Scientist: The target is the DUF2726 domain-containing protein from Campylobacter upsaliensis, or possibly one domain of it: MLNISTTIKSKNLMRRQELLIYKRLINCKKIQEKFFICPQVPIKAFIAEKEEKKEGSYSEVFNLYNQLYVDFLLISKKDACPFAVLEFKL
The starting binder is a minibinder of 70 residues: DDSEEFLKFKREFLKKASKSKKRPILKIFFDGKISIVFNDDPEVNKALIKENPDVVKELIKIGKEFLEEQ
How does it sit, and what are the judgements based on?

Colleague: Its first strand, residues 26 to 31, runs beside the target strand spanning Phe83 to Lys89. Backbone hydrogen bonds from binder residues Leu26, Ile28 and Phe30 join the two. Helix 1 lies along one side, with Phe9 against the target's Leu64 and Leu68, and Lys10 in a salt bridge with the target's Glu87. Helix 3 covers another patch, where Leu59, Ile62 and Phe66 meet target residues such as Ile31, Leu25 and Ile21. Structures and outcomes alike are computed, from scores of the modelled interface; nothing here is measured. Each candidate is built on the reference, the best design so far, and replaces it only if the prediction improves.

Scientist: The first candidate pairs D31E, at the end of the binder strand, with F66M, late in helix 3. What happens?

Colleague: The modelled interaction is essentially unchanged, so the reference stays. Glu31 keeps Asp31's contact with the target's Lys89. Met66 still reaches Ile21 and Arg24 but gives up Gln17 and Leu20, and binder Gln70 loses its hydrogen bond to Gln17. Methionine is also nonpolar, which may be why the swap is tolerated.

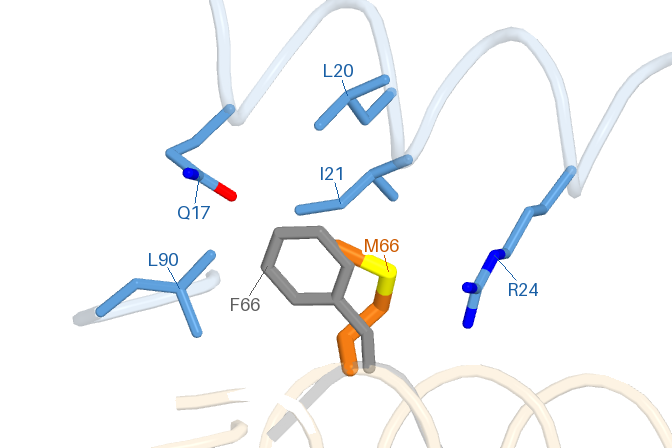
Close-up of F66M, with the old side chain in gray, the new one in orange and the target's Gln17, Leu20, Ile21, Arg24 and Leu90 in blue. Each close-up shows one of several predicted models, with close polar atoms joined by dashes; the text follows the consensus of the predictions, so the two can differ.

Scientist: Next come R23M, in the loop before the strand, and V55Q, near the start of helix 3.

Colleague: Again there is no real change in the predicted interaction, and neither mutation is kept. Arg23 has only a faint contact with the target's Cys81, whereas Met23 lies against Phe46 and Ile47. Val55 touches Ile31 and Phe35. Gln55 keeps Phe35, loses Ile31, adds Lys30 and Lys34, and its side chain hydrogen-bonds to the backbone of Lys30. The gains and losses may roughly cancel.

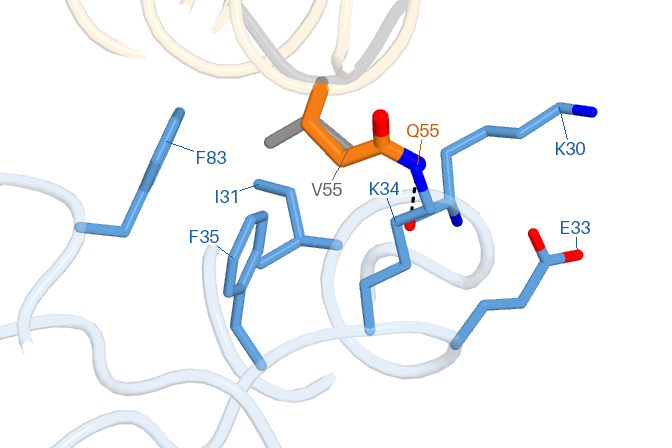
Close-up of V55Q, with the target's Lys30, Ile31, Glu33, Lys34, Phe35 and Phe83 drawn.

Scientist: What about F13L, alone, in the middle of helix 1?

Colleague: It leaves the modelled interaction about where it was, so Phe13 remains in the reference. The phenylalanine sits against the target's Ile43 and Tyr65; the smaller leucine keeps only Tyr65. Leucine is still nonpolar, which may be enough at this position.

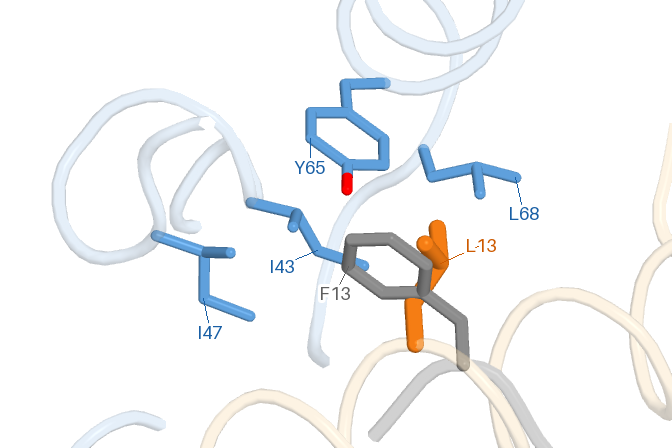
Close-up of F13L, with the target's Ile43, Ile47, Tyr65 and Leu68 drawn.

Scientist: Then K27F, also alone, on the binder strand.

Colleague: Here the modelled interaction gets stronger, and K27F joins the reference. Lys27 makes only a marginal contact with the target's Val85, while Phe27 rests firmly against it. A likely reason is that a large nonpolar ring suits valine better than a charged chain does. Since nothing else changes, the gain belongs to this mutation.

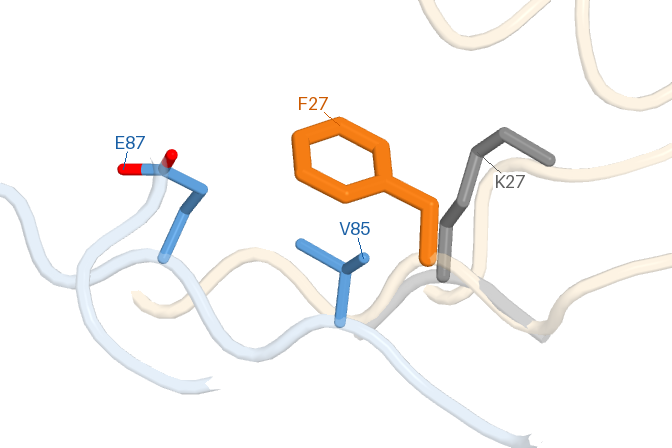
Close-up of K27F, with the target's Val85 and Glu87 drawn.

Scientist: Now I25Q, just before the strand, together with F29Y within it.

Colleague: That pair makes the modelled interaction weaker, so both are dropped. Ile25 touches the target's Phe46, Pro82 and Ala84, but Gln25 keeps only Pro82. Tyr29 holds the same contact with Glu87 that Phe29 has. The loss at position 25 looks the likelier cause, since a polar side chain fits poorly among nonpolar neighbours, but the two mutations aren't separated.

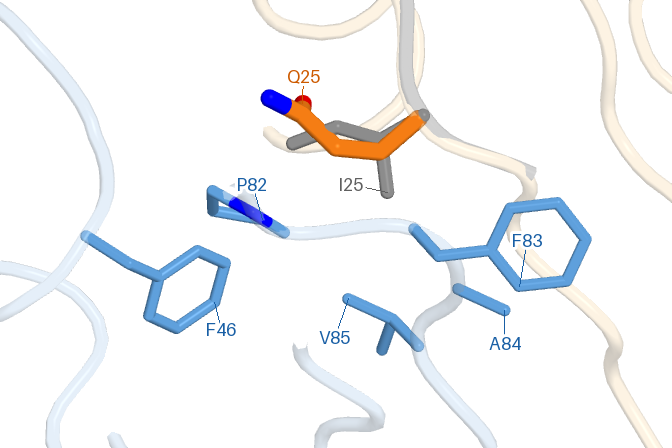
Close-up of I25Q, with the target's Phe46, Pro82, Phe83, Ala84 and Val85 drawn.

Scientist: The next candidate has F6R, early in helix 1, and E51K, at the end of helix 2.

Colleague: The modelled interaction strengthens, and both mutations enter the reference. Phe6 lies against the target's Leu68; Arg6 instead uses its side chain to hydrogen-bond to the backbone of Gln67. Residue 51 has little to do with the target either way: Glu51 grazes Phe83, and Lys51 has no lasting contact. The new hydrogen bond may help, though the pair can't be credited to one member.

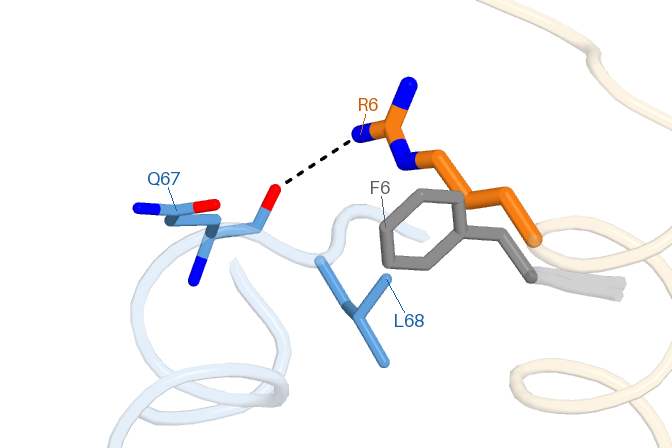
Close-up of F6R, with the target's Gln67 and Leu68 drawn.

Scientist: And F30D, in the strand, with G63A in helix 3?

Colleague: A much weaker modelled interaction results, and the reference stands. Phe30 has backbone hydrogen bonds with the target's Glu87 and Lys89, and its ring covers Phe88. Asp30 loses all of that, keeping only a slight touch on Lys89. Position 63 has almost no contact before or after. The likely culprit is a small, charged group replacing a large nonpolar one, although G63A came along with it.

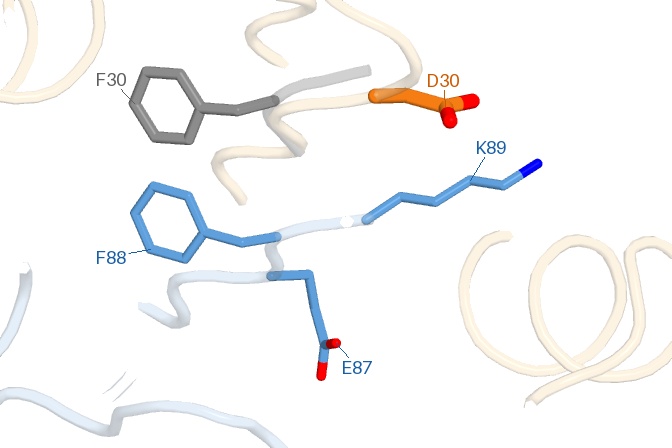
Close-up of F30D, with the target's Glu87, Phe88 and Lys89 drawn.

Scientist: What do L26T, in the strand, and I62V, in helix 3, do together?

Colleague: They leave the modelled interaction much weaker, and neither is carried forward. Thr26 keeps Leu26's backbone hydrogen bonds with the target's Phe83 and its contact with Ala84, and also the bonds with Val85. Val62 still meets Arg24 and Leu25 but no longer Cys28. Both mutations trim nonpolar bulk, which may hurt, yet the direct contact losses seem too small to explain such a large drop.

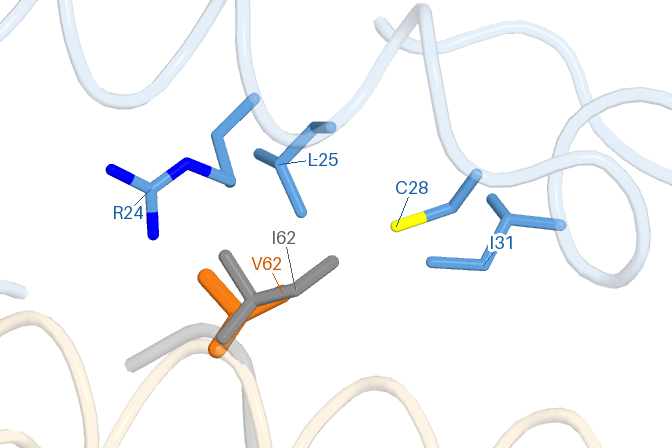
Close-up of I62V, with the target's Arg24, Leu25, Cys28 and Ile31 drawn.

Scientist: Next, G32D at the end of the strand and L48V in helix 2.

Colleague: The prediction is for a weaker interaction, so the reference is untouched. Gly32 only brushes the target's Lys89, and Asp32 has no steady contact. Leu48 and Val48 both sit at the margin of Phe83. Elsewhere some contacts vanish, such as Phe29 with Lys89, while others appear, such as Asp31 with Lys89. The contacts give no clear reason for the result.

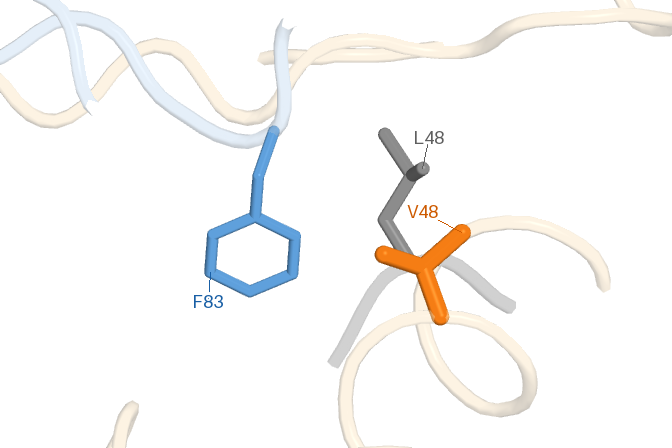
Close-up of L48V, with the target's Phe83 drawn.

Scientist: Then N52W, in the loop before helix 3, with Q70S at the very end of the chain.

Colleague: Much weaker, by the model, and both are rejected. Asn52 hydrogen-bonds to the target's Lys34 and touches Phe35 and Phe83. Trp52 stays against all three residues but loses the hydrogen bond. Gln70 hydrogen-bonds to Gln17, and Ser70 reaches nothing steadily. Losing two polar links may contribute, but the candidate can't say which mutation matters more.

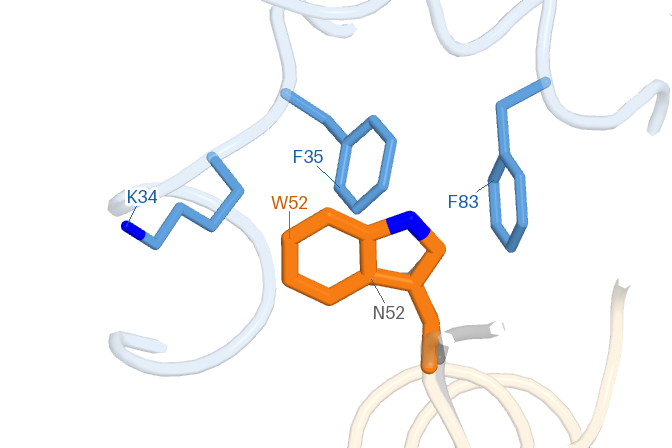
Close-up of N52W, with the target's Lys34, Phe35 and Phe83 drawn.

Scientist: Position 26 comes up again, as L26E, with Q70N.

Colleague: This also makes the modelled interaction much weaker, and the reference stays as it is. Glu26 loses Leu26's backbone hydrogen bonds with the target's Phe83 and Val85, as well as the contact with Ala84, though it does lie against Phe83. Asn70 keeps the hydrogen bond to Gln17. That points to position 26, where a charged side chain probably sits badly beside nonpolar residues.

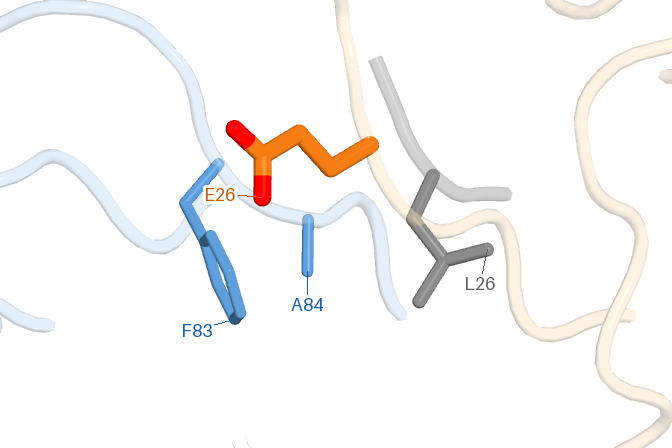
Close-up of L26E, with the target's Phe83 and Ala84 drawn.

Scientist: How about F27W in the strand with F66N in helix 3?

Colleague: The modelled interaction weakens, so neither is adopted. Trp27 keeps the contacts Phe27 has with the target's Val85 and Glu87. Phe66 touches Gln17, Leu20, Ile21, Arg24 and Leu90; Asn66 retains Ile21 and gains a hydrogen bond from its own backbone to Gln17. F66M also shed contacts without a penalty, so contact loss alone is a poor explanation. Asparagine's polarity may matter, but F27W can't be excluded.

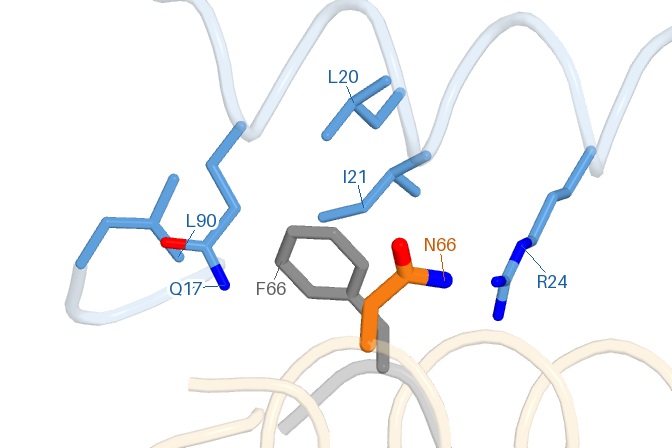
Close-up of F66N, with the target's Gln17, Leu20, Ile21, Arg24 and Leu90 drawn.

Scientist: F9N in helix 1 and L26A in the strand are next.

Colleague: Together they give a much weaker modelled interaction, and the reference holds. Phe9 rests on the target's Leu64 and Leu68, while Asn9 has no steady contact. Ala26 preserves both the backbone hydrogen bonds and the touch on Ala84. Putting a small polar group where a nonpolar ring meets two leucines is a plausible cause, though the shorter side chain at 26 may add to it.

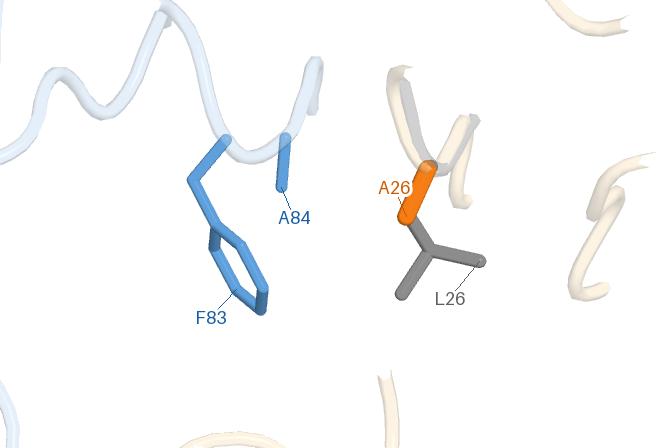
Close-up of L26A, with the target's Phe83 and Ala84 drawn.

Scientist: Now I28R, mid-strand, with I62F in helix 3.

Colleague: The interaction is modelled as weaker, and both are left out. Ile28 has backbone hydrogen bonds with the target's Val85 and Glu87 and sits against Leu86. Arg28 loses them all and merely skims Glu87. Phe62 gives up Cys28 but gains Ile21 and Phe88, keeping Arg24 and Leu25. The damage therefore seems to lie at 28, where a charged chain replaces a nonpolar one, though the pair isn't split.

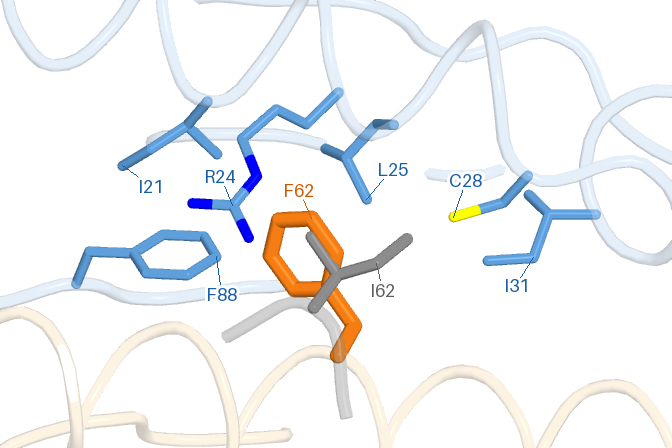
Close-up of I62F, with the target's Ile21, Arg24, Leu25, Cys28, Ile31 and Phe88 drawn.

Scientist: What about L14I in helix 1 and P24Q in the loop before the strand?

Colleague: This time the modelled interaction is stronger, and both mutations enter the reference. Leu14 touches the target's Ile43 and Val70, whereas Ile14 touches Val85. Gln24 stays at the edge of Pro82, as Pro24 does, and now grazes Phe83 too. Arg6 loses its hydrogen bond to Gln67, yet the prediction still improves. The contacts don't show clearly why, or which mutation is responsible.

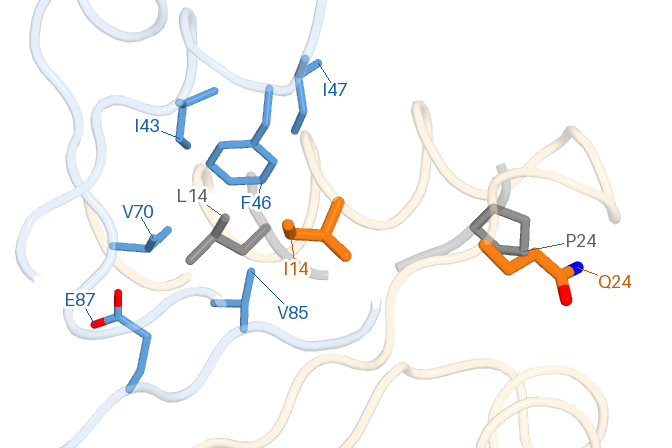
Close-up of L14I and P24Q, with the target's Ile43, Phe46, Ile47, Val70, Val85 and Glu87 drawn.

Scientist: And F66A, alone, in helix 3?

Colleague: No meaningful change in the modelled interaction, so Phe66 stays. The phenylalanine lies against the target's Gln17, Leu20, Ile21 and Arg24, and alanine keeps only Ile21. So much lost contact at so little cost suggests the ring adds little here.

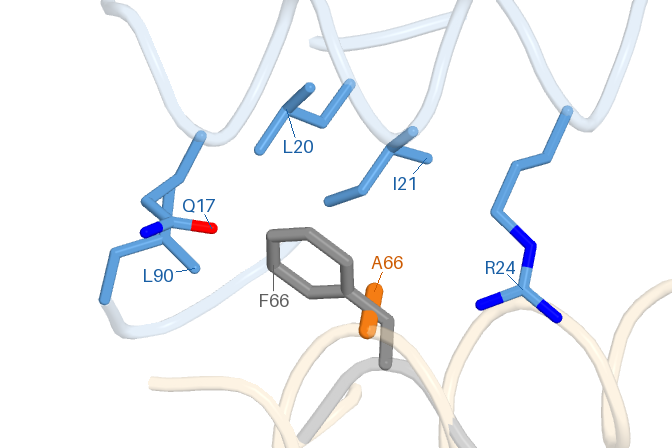
Close-up of F66A, with the target's Gln17, Leu20, Ile21, Arg24 and Leu90 drawn.

Scientist: Which design finishes as the overall best?

Colleague: The reference carrying F6R, L14I, P24Q, K27F and E51K. Its modelled interaction is much stronger than the starting design's, and its predicted interface is confident. Whether it binds in reality is unknown.
The final sequence is: DDSEERLKFKREFIKKASKSKKRQILFIFFDGKISIVFNDDPEVNKALIKKNPDVVKELIKIGKEFLEEQ

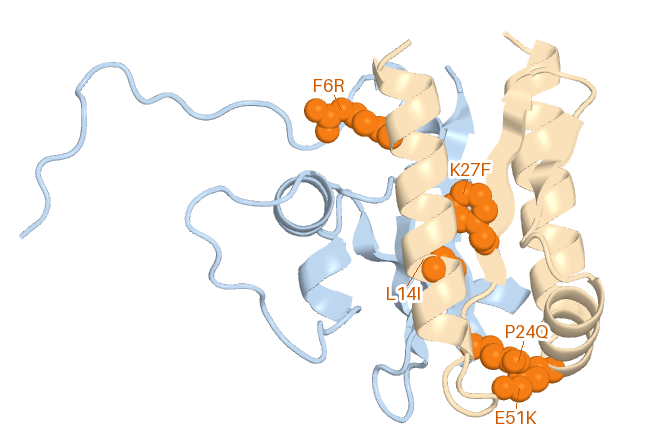
The whole final complex, with the target in pale blue, the binder in pale orange and the side chains that differ from the start as orange spheres.

Scientist: So what does this target want from a binder?

Colleague: The predictions favor a strand that pairs with the target's 83 to 89 strand and carries nonpolar side chains. Phenylalanine at 27 is the clearest lesson, because K27F was tested alone. Leucine at 26, isoleucine at 28 and phenylalanine at 30 also look worth keeping: every candidate that replaced one got weaker, though always with a second mutation present. Threonine and alanine at 26 kept the backbone hydrogen bonds and still came with large losses, so pairing alone may not suffice.

Just before the strand, isoleucine at 25 seems to suit the nonpolar pocket around Phe46, Pro82 and Ala84. On helix 1, position 9 probably needs a nonpolar ring against Leu64 and Leu68, while 13 accepts leucine as well as phenylalanine. Arginine at 6 and isoleucine at 14 are favored only as parts of their pairs.

Helix 3 is more forgiving in places. Position 66 tolerates alanine, and apparently methionine, while asparagine there remains doubtful. Glutamine at 55 looks acceptable. Isoleucine at 62 is the safe choice, since valine and phenylalanine appeared only in weakened pairs. Asparagine at 52, near Lys34, is also best left alone.

Above all, avoid charged side chains at 26, 28 and 30, and be wary of polar ones at 9 and 25. The salt bridges from Lys10 to Glu87 and from Glu4 to Lys89 are sensible to keep, but no candidate tested them.